The binder covers a patch of the leucine-responsive regulatory protein from Pseudomonadota where a helix lies beside β-strands, mixing hydrophobic side chains with charged and polar ones.

Target sequence: MMKLDAWDKKILTLLQRNNRLSQREIADRISLSPSAVNRRIAALEDAGVIKGSVSLVDASKVGRPITIMVQVTIENERLDLLEEDKQRFVNCPQVQQVYYVTGDFDFLLVINVRDMAEYDALTRELFFASGNIKSFRTIVSMQNAKQEMTVIIE

Starting binder, a 66-residue minibinder: DEEERAFKQLFDAFNYSLADGKDIESAKDVLEKFKETFKGKEKYQSYVDFMESMFKYFKEKYERNQ

Here is the predicted structure of the unmutated complex.
């Protein structure tokens, strides 16, 4: 596991706030050479600390304004059936997040859809088609007050 | 907004009765109340369609397991 020093942490913090900063701009802010910044970024990418770079998109402005959380309870926790269910959820493009959780249910899904008709169709594919789904509970977000992809560093 | 509060209350009651409580009679009553409350309001009609679909599925599922 790669150890992060203070310089690595400053680079990560800046990149999470603005991924369009150049090596030169980062270097100026944290008092390193641009070549040193570049080497550190490459090492962070190679180690998987930086998983990738993407633009954040407002789903409501691209036709998927409905965010749904789904609490899923499975019938049988046999490892092969559990893995099959998990892969089905992970492979669904509308499903943004899949968590295998503690508590009164087994999976928490976060789903973004165009409308409730799309979600209804997804329930057939994700839940009804499987013999291993005991129940699911639909929770519609009435307001996405905060949806952050960033993490506090330090 | 009073309309949003009514939506939340009725939608929550429906899903709880149907999915968690397995109370088909209460879920049916809530579904009919939802349909009447939001009759003619386009914003909520896709939710009516969804709730009818879920009611049919869970009702059939629970009747098979009796």
């Amino acid at each position: 596991m790669m150890k992060l020093d203070a310089w690595d942490k400053k680079i990560l913090t800046l990149l999470q706030r603005n991924n369009r900063l150049s090596q030169r701009e980062i270097a100026d802010r944290i008092s390193l050479s641009p070549s040193a910044v570049n080497r550190r970024i490459a090492a962070l990418e190679d180690a998987g600390v930086i998983k990738g770079s993407v633009s954040l998109v407002d789903a409501s402005k691209v036709g998927r304004p409905i965010t749904i959380m789904v609490q899923v309870t499975i019938e049988n926790e046999r490892l092969d059936l559990l893995e099959e269910d998990k892969q089905r959820f992970v492979n669904c493009p509308q499903v943004q997040q899949v968590y295998y959780v503690t508590g009164d249910f087994d999976f928490l899904l976060v789903i973004n859809v165009r409308d409730m008709a799309e979600y209804d169709a997804l329930t057939r594919e994700l839940f009804f088609a499987s013999g291993n789904i005991k129940s699911f509970r639909t929770i519609v977000s009435m307001q996405n007050a905060k949806q952050e992809m960033t993490v506090i560093i330090e | 907004d009073e309309e949003e509060r009514a939506f939340k209350q009725l939608f929550d009651a429906f899903n709880y009765s149907l999915a968690d409580g397995k109370d088909i009679e209460s879920a049916k009553d809530v579904l009919e109340k939802f349909k009447e409350t939001f009759k003619g309001k386009e914003k909520y009609q896709s939710y009516v369609d969804f709730m009818e679909s879920m009611f049919k599925y869970f009702k059939e599922k629970y009747e098979r397991n009796q």

The binder's first helix runs along the target's strand from Arg137 to Val140 and on to Met142 in a loop. Its third helix faces the target's helix, from Met116 to Phe128, and neighbouring Phe136. All structures and binding outcomes here are computed, and none is measured in the lab. Every change is made in the binder, and each design is compared with the incumbent, the best so far.

## Design 1: p.Ser53His

Ser53, in the binder's third helix, hydrogen bonds to target Asp120 and Arg124. With histidine there, predicted binding is about the same, and the starting binder stays. His53 bonds to Asp120 and rests against it but loses Arg124, so the added surface may offset the missing bond.

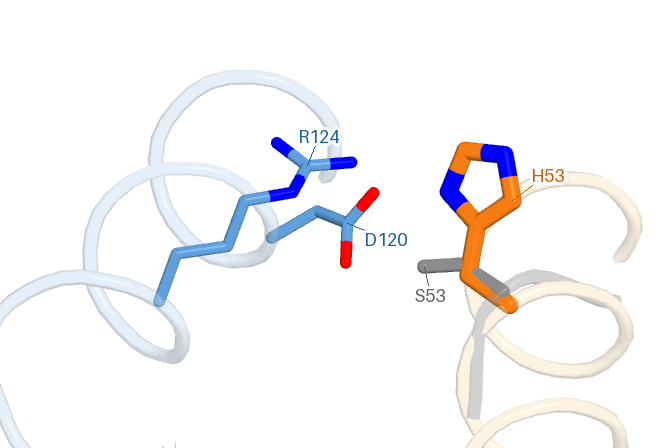
p.Ser53His beside target Asp120 and Arg124, with the old side chain gray, the new one orange and target residues blue. Dashes in these pictures mark polar contacts in a single prediction; the text follows the consensus of the predictions, so the two can differ.

## Design 2: p.Phe58Ala

Further along that helix, Phe58 lies against target Phe136. The alanine version scores level with the incumbent and is not kept. Ala58 makes no lasting contact, and binder Lys61 loses its bond to the backbone of target Ile133. Neither interaction appears essential in this setting.

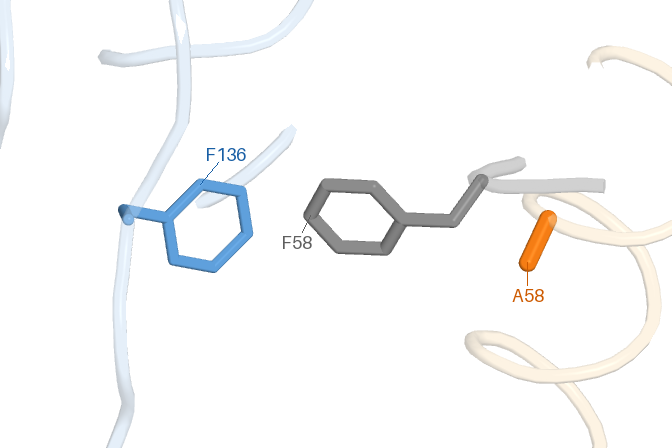
p.Phe58Ala with target Phe136.

## Design 3: p.Ser53Leu

Leucine replaces the serine that bonds to target Asp120 and Arg124. The change is predicted to weaken binding and is dropped. No reliable bound arrangement emerges, so new contacts cannot be read. Since the bulky histidine is tolerated, the likelier problem is a side chain that cannot hydrogen bond beside these charges.

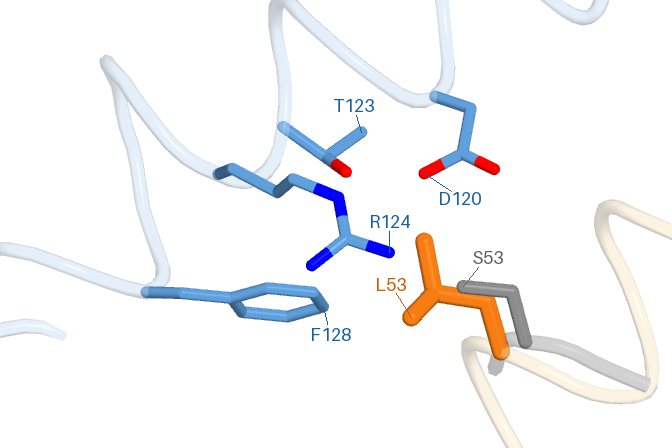
p.Ser53Leu among target Asp120, Thr123, Arg124 and Phe128.

## Design 4: p.Asn15Thr

Asn15, in the binder's first helix, only grazes target Thr138. Predicted affinity rises with threonine, and this becomes the incumbent. Thr15 brushes target Arg137 and Thr138, binder Ala19 gains a backbone hydrogen bond with target Ser135, and binder Lys22 approaches the like-charged target Lys134. The helix may settle differently on the strand, but such light contacts do not clearly explain the gain.

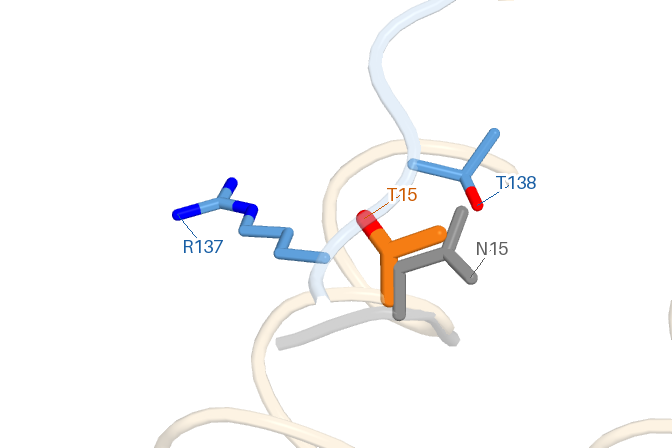
p.Asn15Thr near target Arg137 and Thr138.

## Design 5: p.Phe50Glu

Phe50, in the third helix, nestles among target Met116, Tyr119, Asp120 and Thr138. Glutamate brings a large predicted loss and is discarded. The binder can no longer be placed with confidence. Removing the ring probably empties a largely hydrophobic pocket, while the new carboxylate would sit close to the equally negative Asp120.

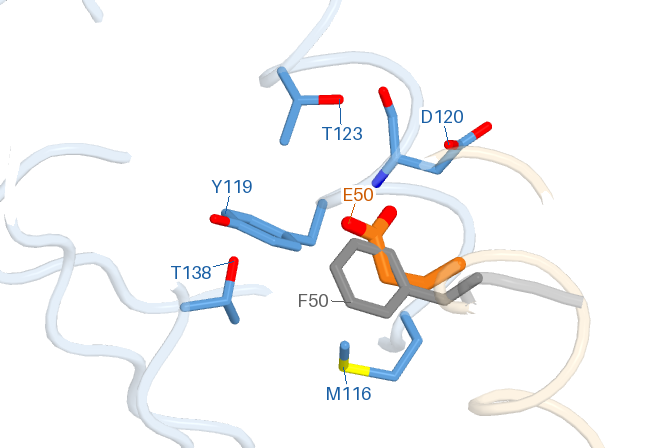
p.Phe50Glu among target Met116, Tyr119, Asp120, Thr123 and Thr138.

## Design 6: p.Tyr47Phe + p.Phe50Asn

Binder Tyr47 covers target Met116 and Val140, one turn from Phe50 in its pocket. The pair scores below the incumbent and is not carried forward. Phe47 keeps the tyrosine's contacts, whereas Asn50 reaches only Met116 and Tyr119. Binder Tyr57 gains target Phe136, and Lys61 forms a salt bridge with target Glu75. An underfilled pocket is the likelier cause, though the changes are not separated.

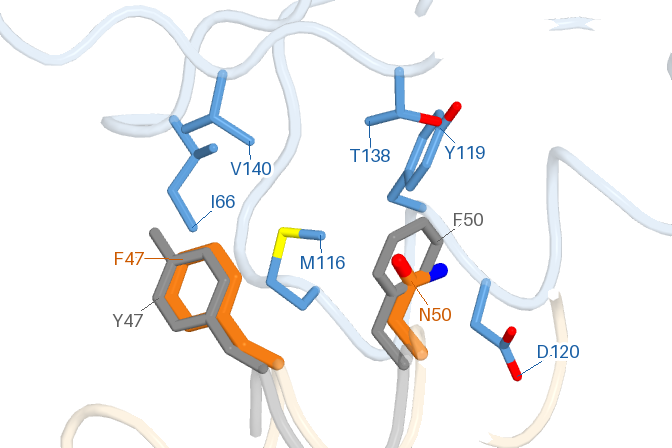
p.Tyr47Phe + p.Phe50Asn with target residues including Met116, Tyr119, Asp120, Thr138 and Val140.

## Design 7: p.Ser46Gly + p.Met54Gln

In the third helix, Ser46 skims target Met116, and Met54 leans on target Phe128 and Phe136. Together the changes give a large predicted gain, and both enter the incumbent.

Gly46 remains marginal, while Gln54 hydrogen bonds to target Asp120 and Thr123. Binder Lys61 now touches Phe128, Lys22 leaves target Lys134, and Ser53 loses Arg124. Glutamine has roughly methionine's reach but ends in an amide, which plausibly suits the polar groups on the target's helix. A contribution from glycine cannot be excluded.

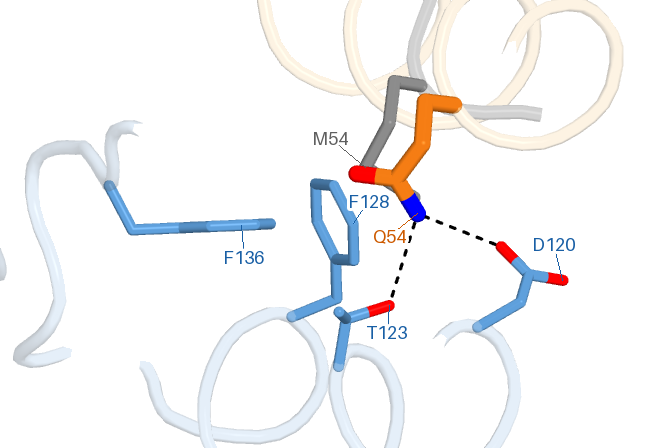
p.Met54Gln with target Asp120, Thr123, Phe128 and Phe136.

## Design 8: p.Val30Ala + p.Ser53His + p.Phe58His

Val30, in the binder's second helix, has no regular partner on the target. Ser53 bonds to target Asp120, and Phe58 now meets both target Phe128 and Phe136. Predicted affinity falls, so the incumbent stands.

Ala30 stays out of the interface, and both histidines keep their predecessors' partners. Binder Ala19 gains target Arg137, and Lys61 bonds to the backbone of target Lys134. These contacts do not explain the loss, which might reflect a more polar ring between phenylalanines or looser packing within the binder.

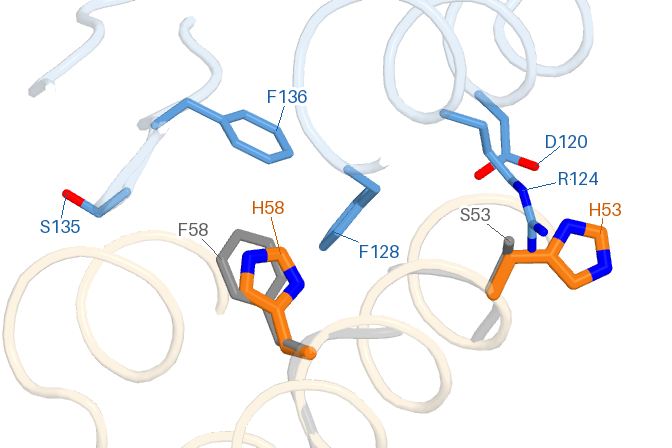
p.Ser53His and p.Phe58His with target Asp120, Arg124, Phe128, Ser135 and Phe136.

## Design 9: p.Asp20Tyr + p.Gly46Pro + p.Tyr57Trp

Binder Asp20 forms a salt bridge with target Arg137, Gly46 lightly touches target Met116, and Tyr57 rests on target Arg124 and Phe128. The combination is predicted to strengthen binding, and all three changes are carried forward.

Tyr20 lies against Arg137 and hydrogen bonds to target Gln71. Pro46 stays peripheral, and Trp57 covers the same partners with a larger ring. Binder Asp12 gains a backbone hydrogen bond with Arg137, Ala19 contacts that arginine, and Thr15 settles on target Thr138. Aromatic rings often pair well with arginine, which may help at both sites, but no change is isolated.

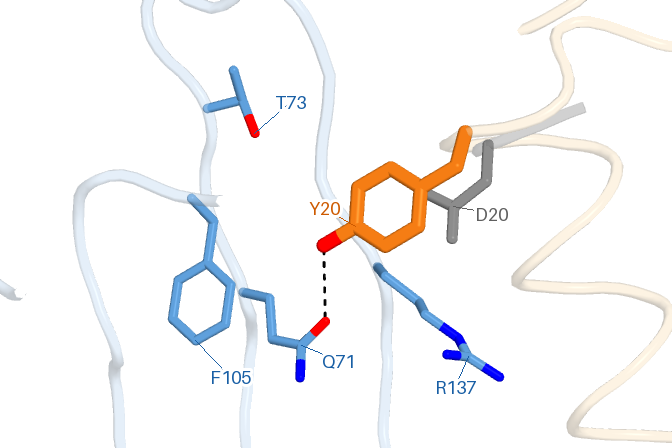
p.Asp20Tyr with target Gln71, Thr73, Phe105 and Arg137.

## Design 10: p.Thr15Leu + p.Trp57Val

Binder Thr15 now bonds to target Arg137 and touches Thr138, while Trp57 spans target Arg124 and Phe128. The result is a predicted loss, and neither change stays. Leu15 retains only Thr138, and Val57 only Phe128. Binder Phe11 loses Thr138, and Asp12 trades its backbone bond with Arg137 for a salt bridge. Reduced coverage by valine, a displaced first helix or both may be responsible.

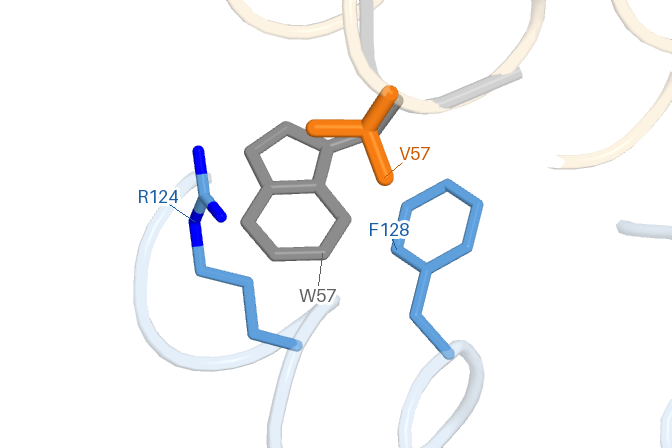
p.Trp57Val with target Arg124 and Phe128.

## Design 11: p.Lys22Pro

Lys22, in a binder loop, again sits near target Lys134. Proline leaves predicted affinity essentially unchanged and is not adopted. Pro22 has no persistent contact with the target. The repulsion it removes is probably weak, as exposed lysines can bend away into water.

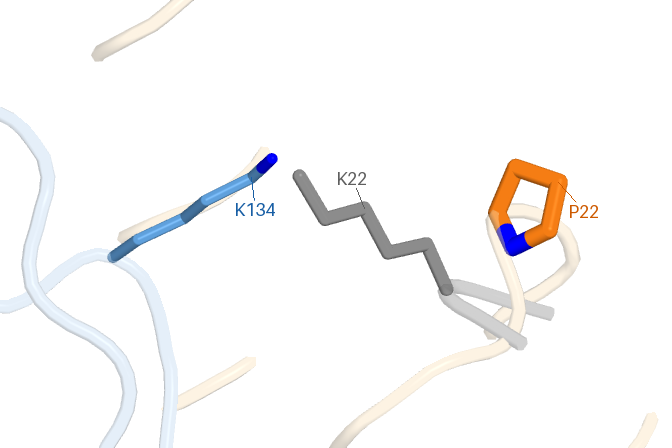
p.Lys22Pro near target Lys134.

## Design 12: p.Glu4Asp + p.Phe11Asn

In the first helix, Glu4 touches target Met142, and Phe11 lies across target Thr138 and Val140. This design scores below the incumbent and is set aside. Asp4 still reaches Met142, but Asn11 loses Val140 and hardly meets Thr138. Binder Thr15 adds packing against target Arg137. The loss of hydrophobic cover over the strand is the more plausible cause.

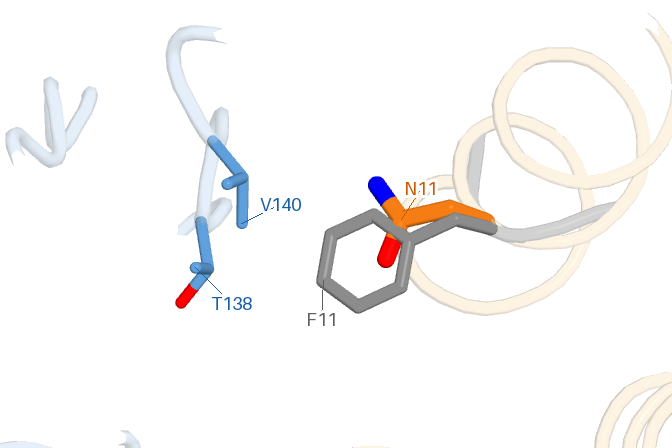
p.Phe11Asn with target Thr138 and Val140.

## Design 13: p.Tyr16Asp + p.Tyr20Lys + p.Gln54Asn

Binder Tyr16 and Tyr20 both lean on target Arg137, with Tyr20 also bonding to Gln71. Binder Gln54 bonds to target Asp120 and Thr123. Predicted affinity falls sharply, and the incumbent remains.

Asp16 forms a salt bridge with Arg137, but Lys20 loses hold of the target, and Asn54 merely grazes target Phe136. Binder Thr15 leaves Thr138, and Phe58 exchanges target Phe128 for Ser135. Lysine may be repelled by the arginine, and asparagine seems too short for glutamine's bonds. The new salt bridge evidently cannot cover the combined cost.

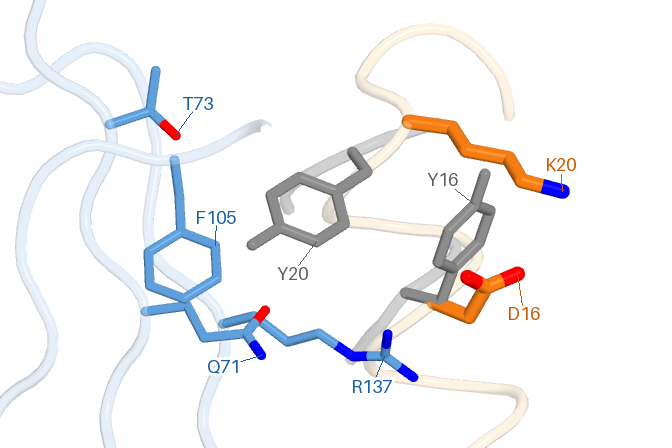
p.Tyr16Asp and p.Tyr20Lys with target Gln71, Thr73, Phe105 and Arg137.

## Design 14: p.Thr15Asn

This change restores the starting residue where Thr15 bonds to target Arg137 and touches Thr138. It scores on a par with the incumbent, which keeps threonine. Asn15 holds Thr138 but lacks the bond. Binder Tyr16 loses Arg137, and Asp12 swaps its backbone bond with that arginine for a salt bridge. Threonine's earlier advantage therefore seems to depend on the surrounding residues.

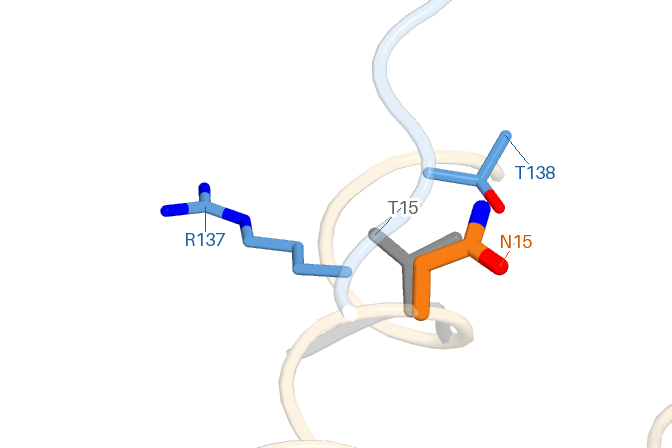
p.Thr15Asn with target Arg137 and Thr138.

## Design 15: p.Tyr16Trp + p.Tyr47Phe

Binder Tyr16 contacts target Arg137, and Tyr47 covers target Met116 and Val140. No real shift in binding is predicted, and both tyrosines stay. Trp16 and Phe47 keep the same partners, suggesting that the rings matter more than the hydroxyls. This also points further toward Asn50 as the liability in design 6.

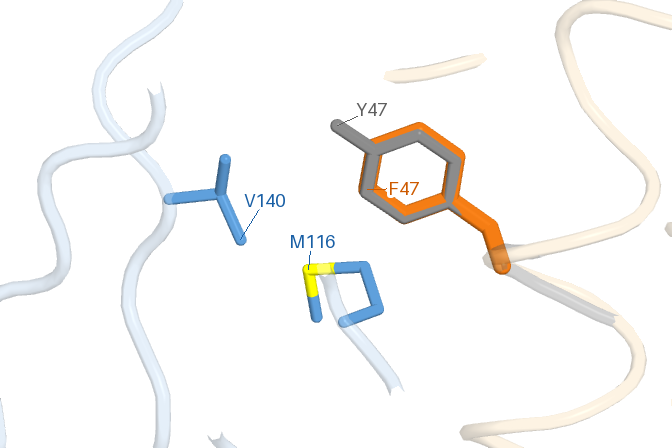
p.Tyr47Phe with target Met116 and Val140.

## Design 16: p.Phe7Tyr + p.Phe11Ile + p.Phe50Ser

Binder Phe7 meets target Met142, Phe11 covers target Thr138 and Val140, and Phe50 fills the pocket beside target Met116 and Tyr119. Replacing all three is predicted to weaken binding greatly, and the design is dropped.

Tyr7 and Ile11 fall out of regular contact, and Ser50 touches only target Asp120. Binder Gln54 loses its hydrogen bonds, Trp57 leaves Arg124, and both shift onto target Phe136. Stripping packing from both helices probably unseats the binder, although the blame cannot be divided.

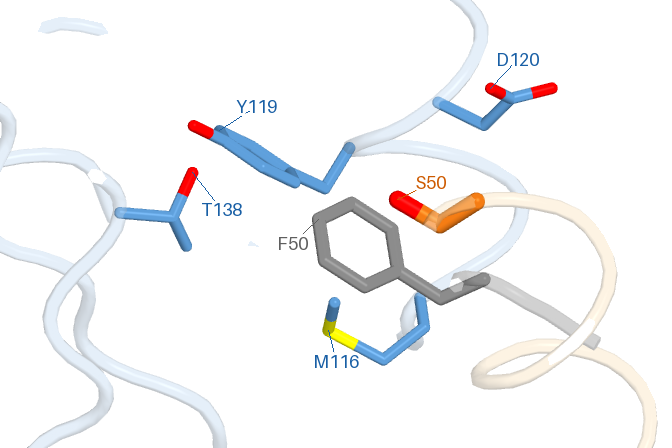
p.Phe50Ser with target Met116, Tyr119, Asp120 and Thr138.

## Design 17: p.Ala19Ile + p.Phe50Leu + p.Gln54Met

Binder Ala19 touches target Arg137 and makes a backbone bond with Ser135. Phe50 occupies its pocket, and Gln54 bonds to target Asp120 and Thr123. The design scores far below the incumbent and is not retained. Its position on the target is too uncertain to assign contacts. Isoleucine may crowd the strand, leucine may underfill the pocket, and methionine lacks the bonding amide, so any of them could contribute.

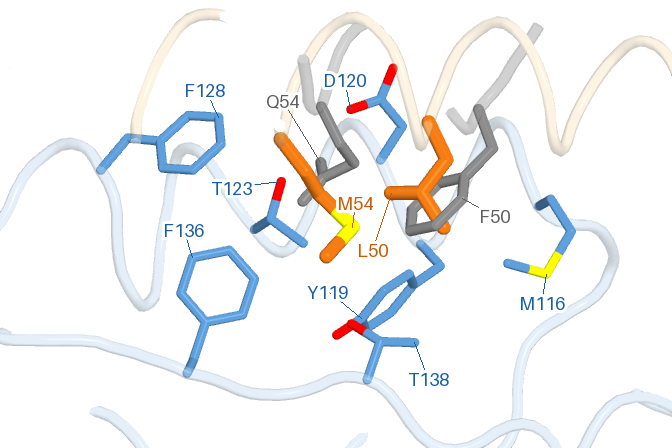
p.Phe50Leu and p.Gln54Met with target Met116, Tyr119, Asp120, Thr123, Phe128, Phe136 and Thr138.

## Design 18: p.Glu4Lys

Glu4, near the start of the binder, rests against target Met142. Reversing its charge makes little difference to predicted binding, so glutamate stays. Lys4 touches Met142 too, suggesting that the contact relies on the side chain's carbon atoms, whatever the charge at its tip.

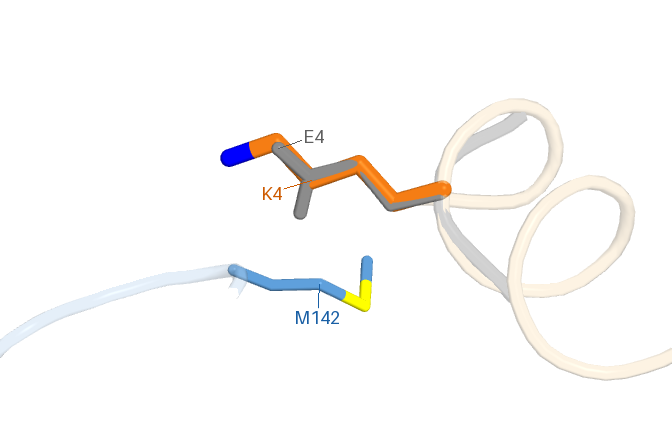
p.Glu4Lys with target Met142.

## The best design and what the target wants

Design 9 is the best overall. It carries p.Asn15Thr + p.Asp20Tyr + p.Ser46Pro + p.Met54Gln + p.Tyr57Trp, scores far above the starting binder and has a confidently predicted interface.

Final binder: DEEERAFKQLFDAFTYSLAYGKDIESAKDVLEKFKETFKGKEKYQPYVDFMESQFKWFKEKYERNQ

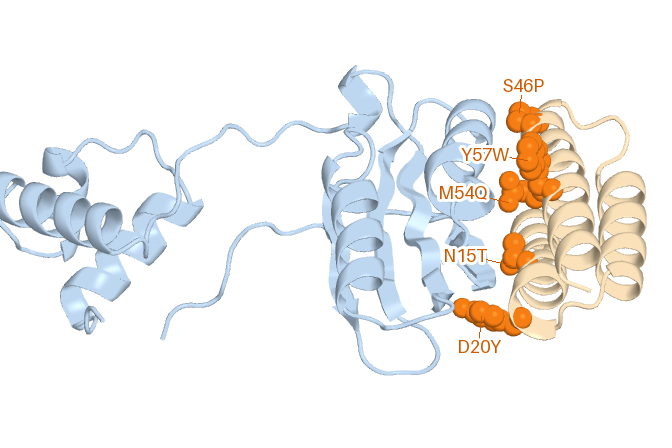
The final complex, with the target pale blue, the binder pale orange and side chains that differ from the start as orange spheres.

The predictions favor an aromatic core with well-placed polar groups beside it. Binder Phe50 has the strongest case: every design replacing it loses predicted affinity, and only glutamate is tested alone. Nearby, the binder's Phe11 covers target Thr138 and Val140, Phe7 meets target Met142, and either tyrosine or phenylalanine at 47 covers target Met116 and Val140.

Against the target's helix, they favor glutamine at binder position 54, long enough to reach Asp120 and Thr123, and a hydrogen-bonding residue at 53. A large ring at 57 spans target Arg124 and Phe128. Along the strand, they favor aromatics at binder positions 16 and 20 around target Arg137, with small Ala19 between. Apart from position 53, these preferences come from combined changes and are less certain.

Binder positions 4 and 22 appear permissive, as does 58 in the starting binder, while 15 accepts threonine or asparagine in the final one. The predictions argue against charge or smaller side chains at 50 and leucine at 53. More tentatively, they disfavor losing the rings at 11 and 57, placing lysine beside target Arg137, and shortening Gln54 or removing its amide.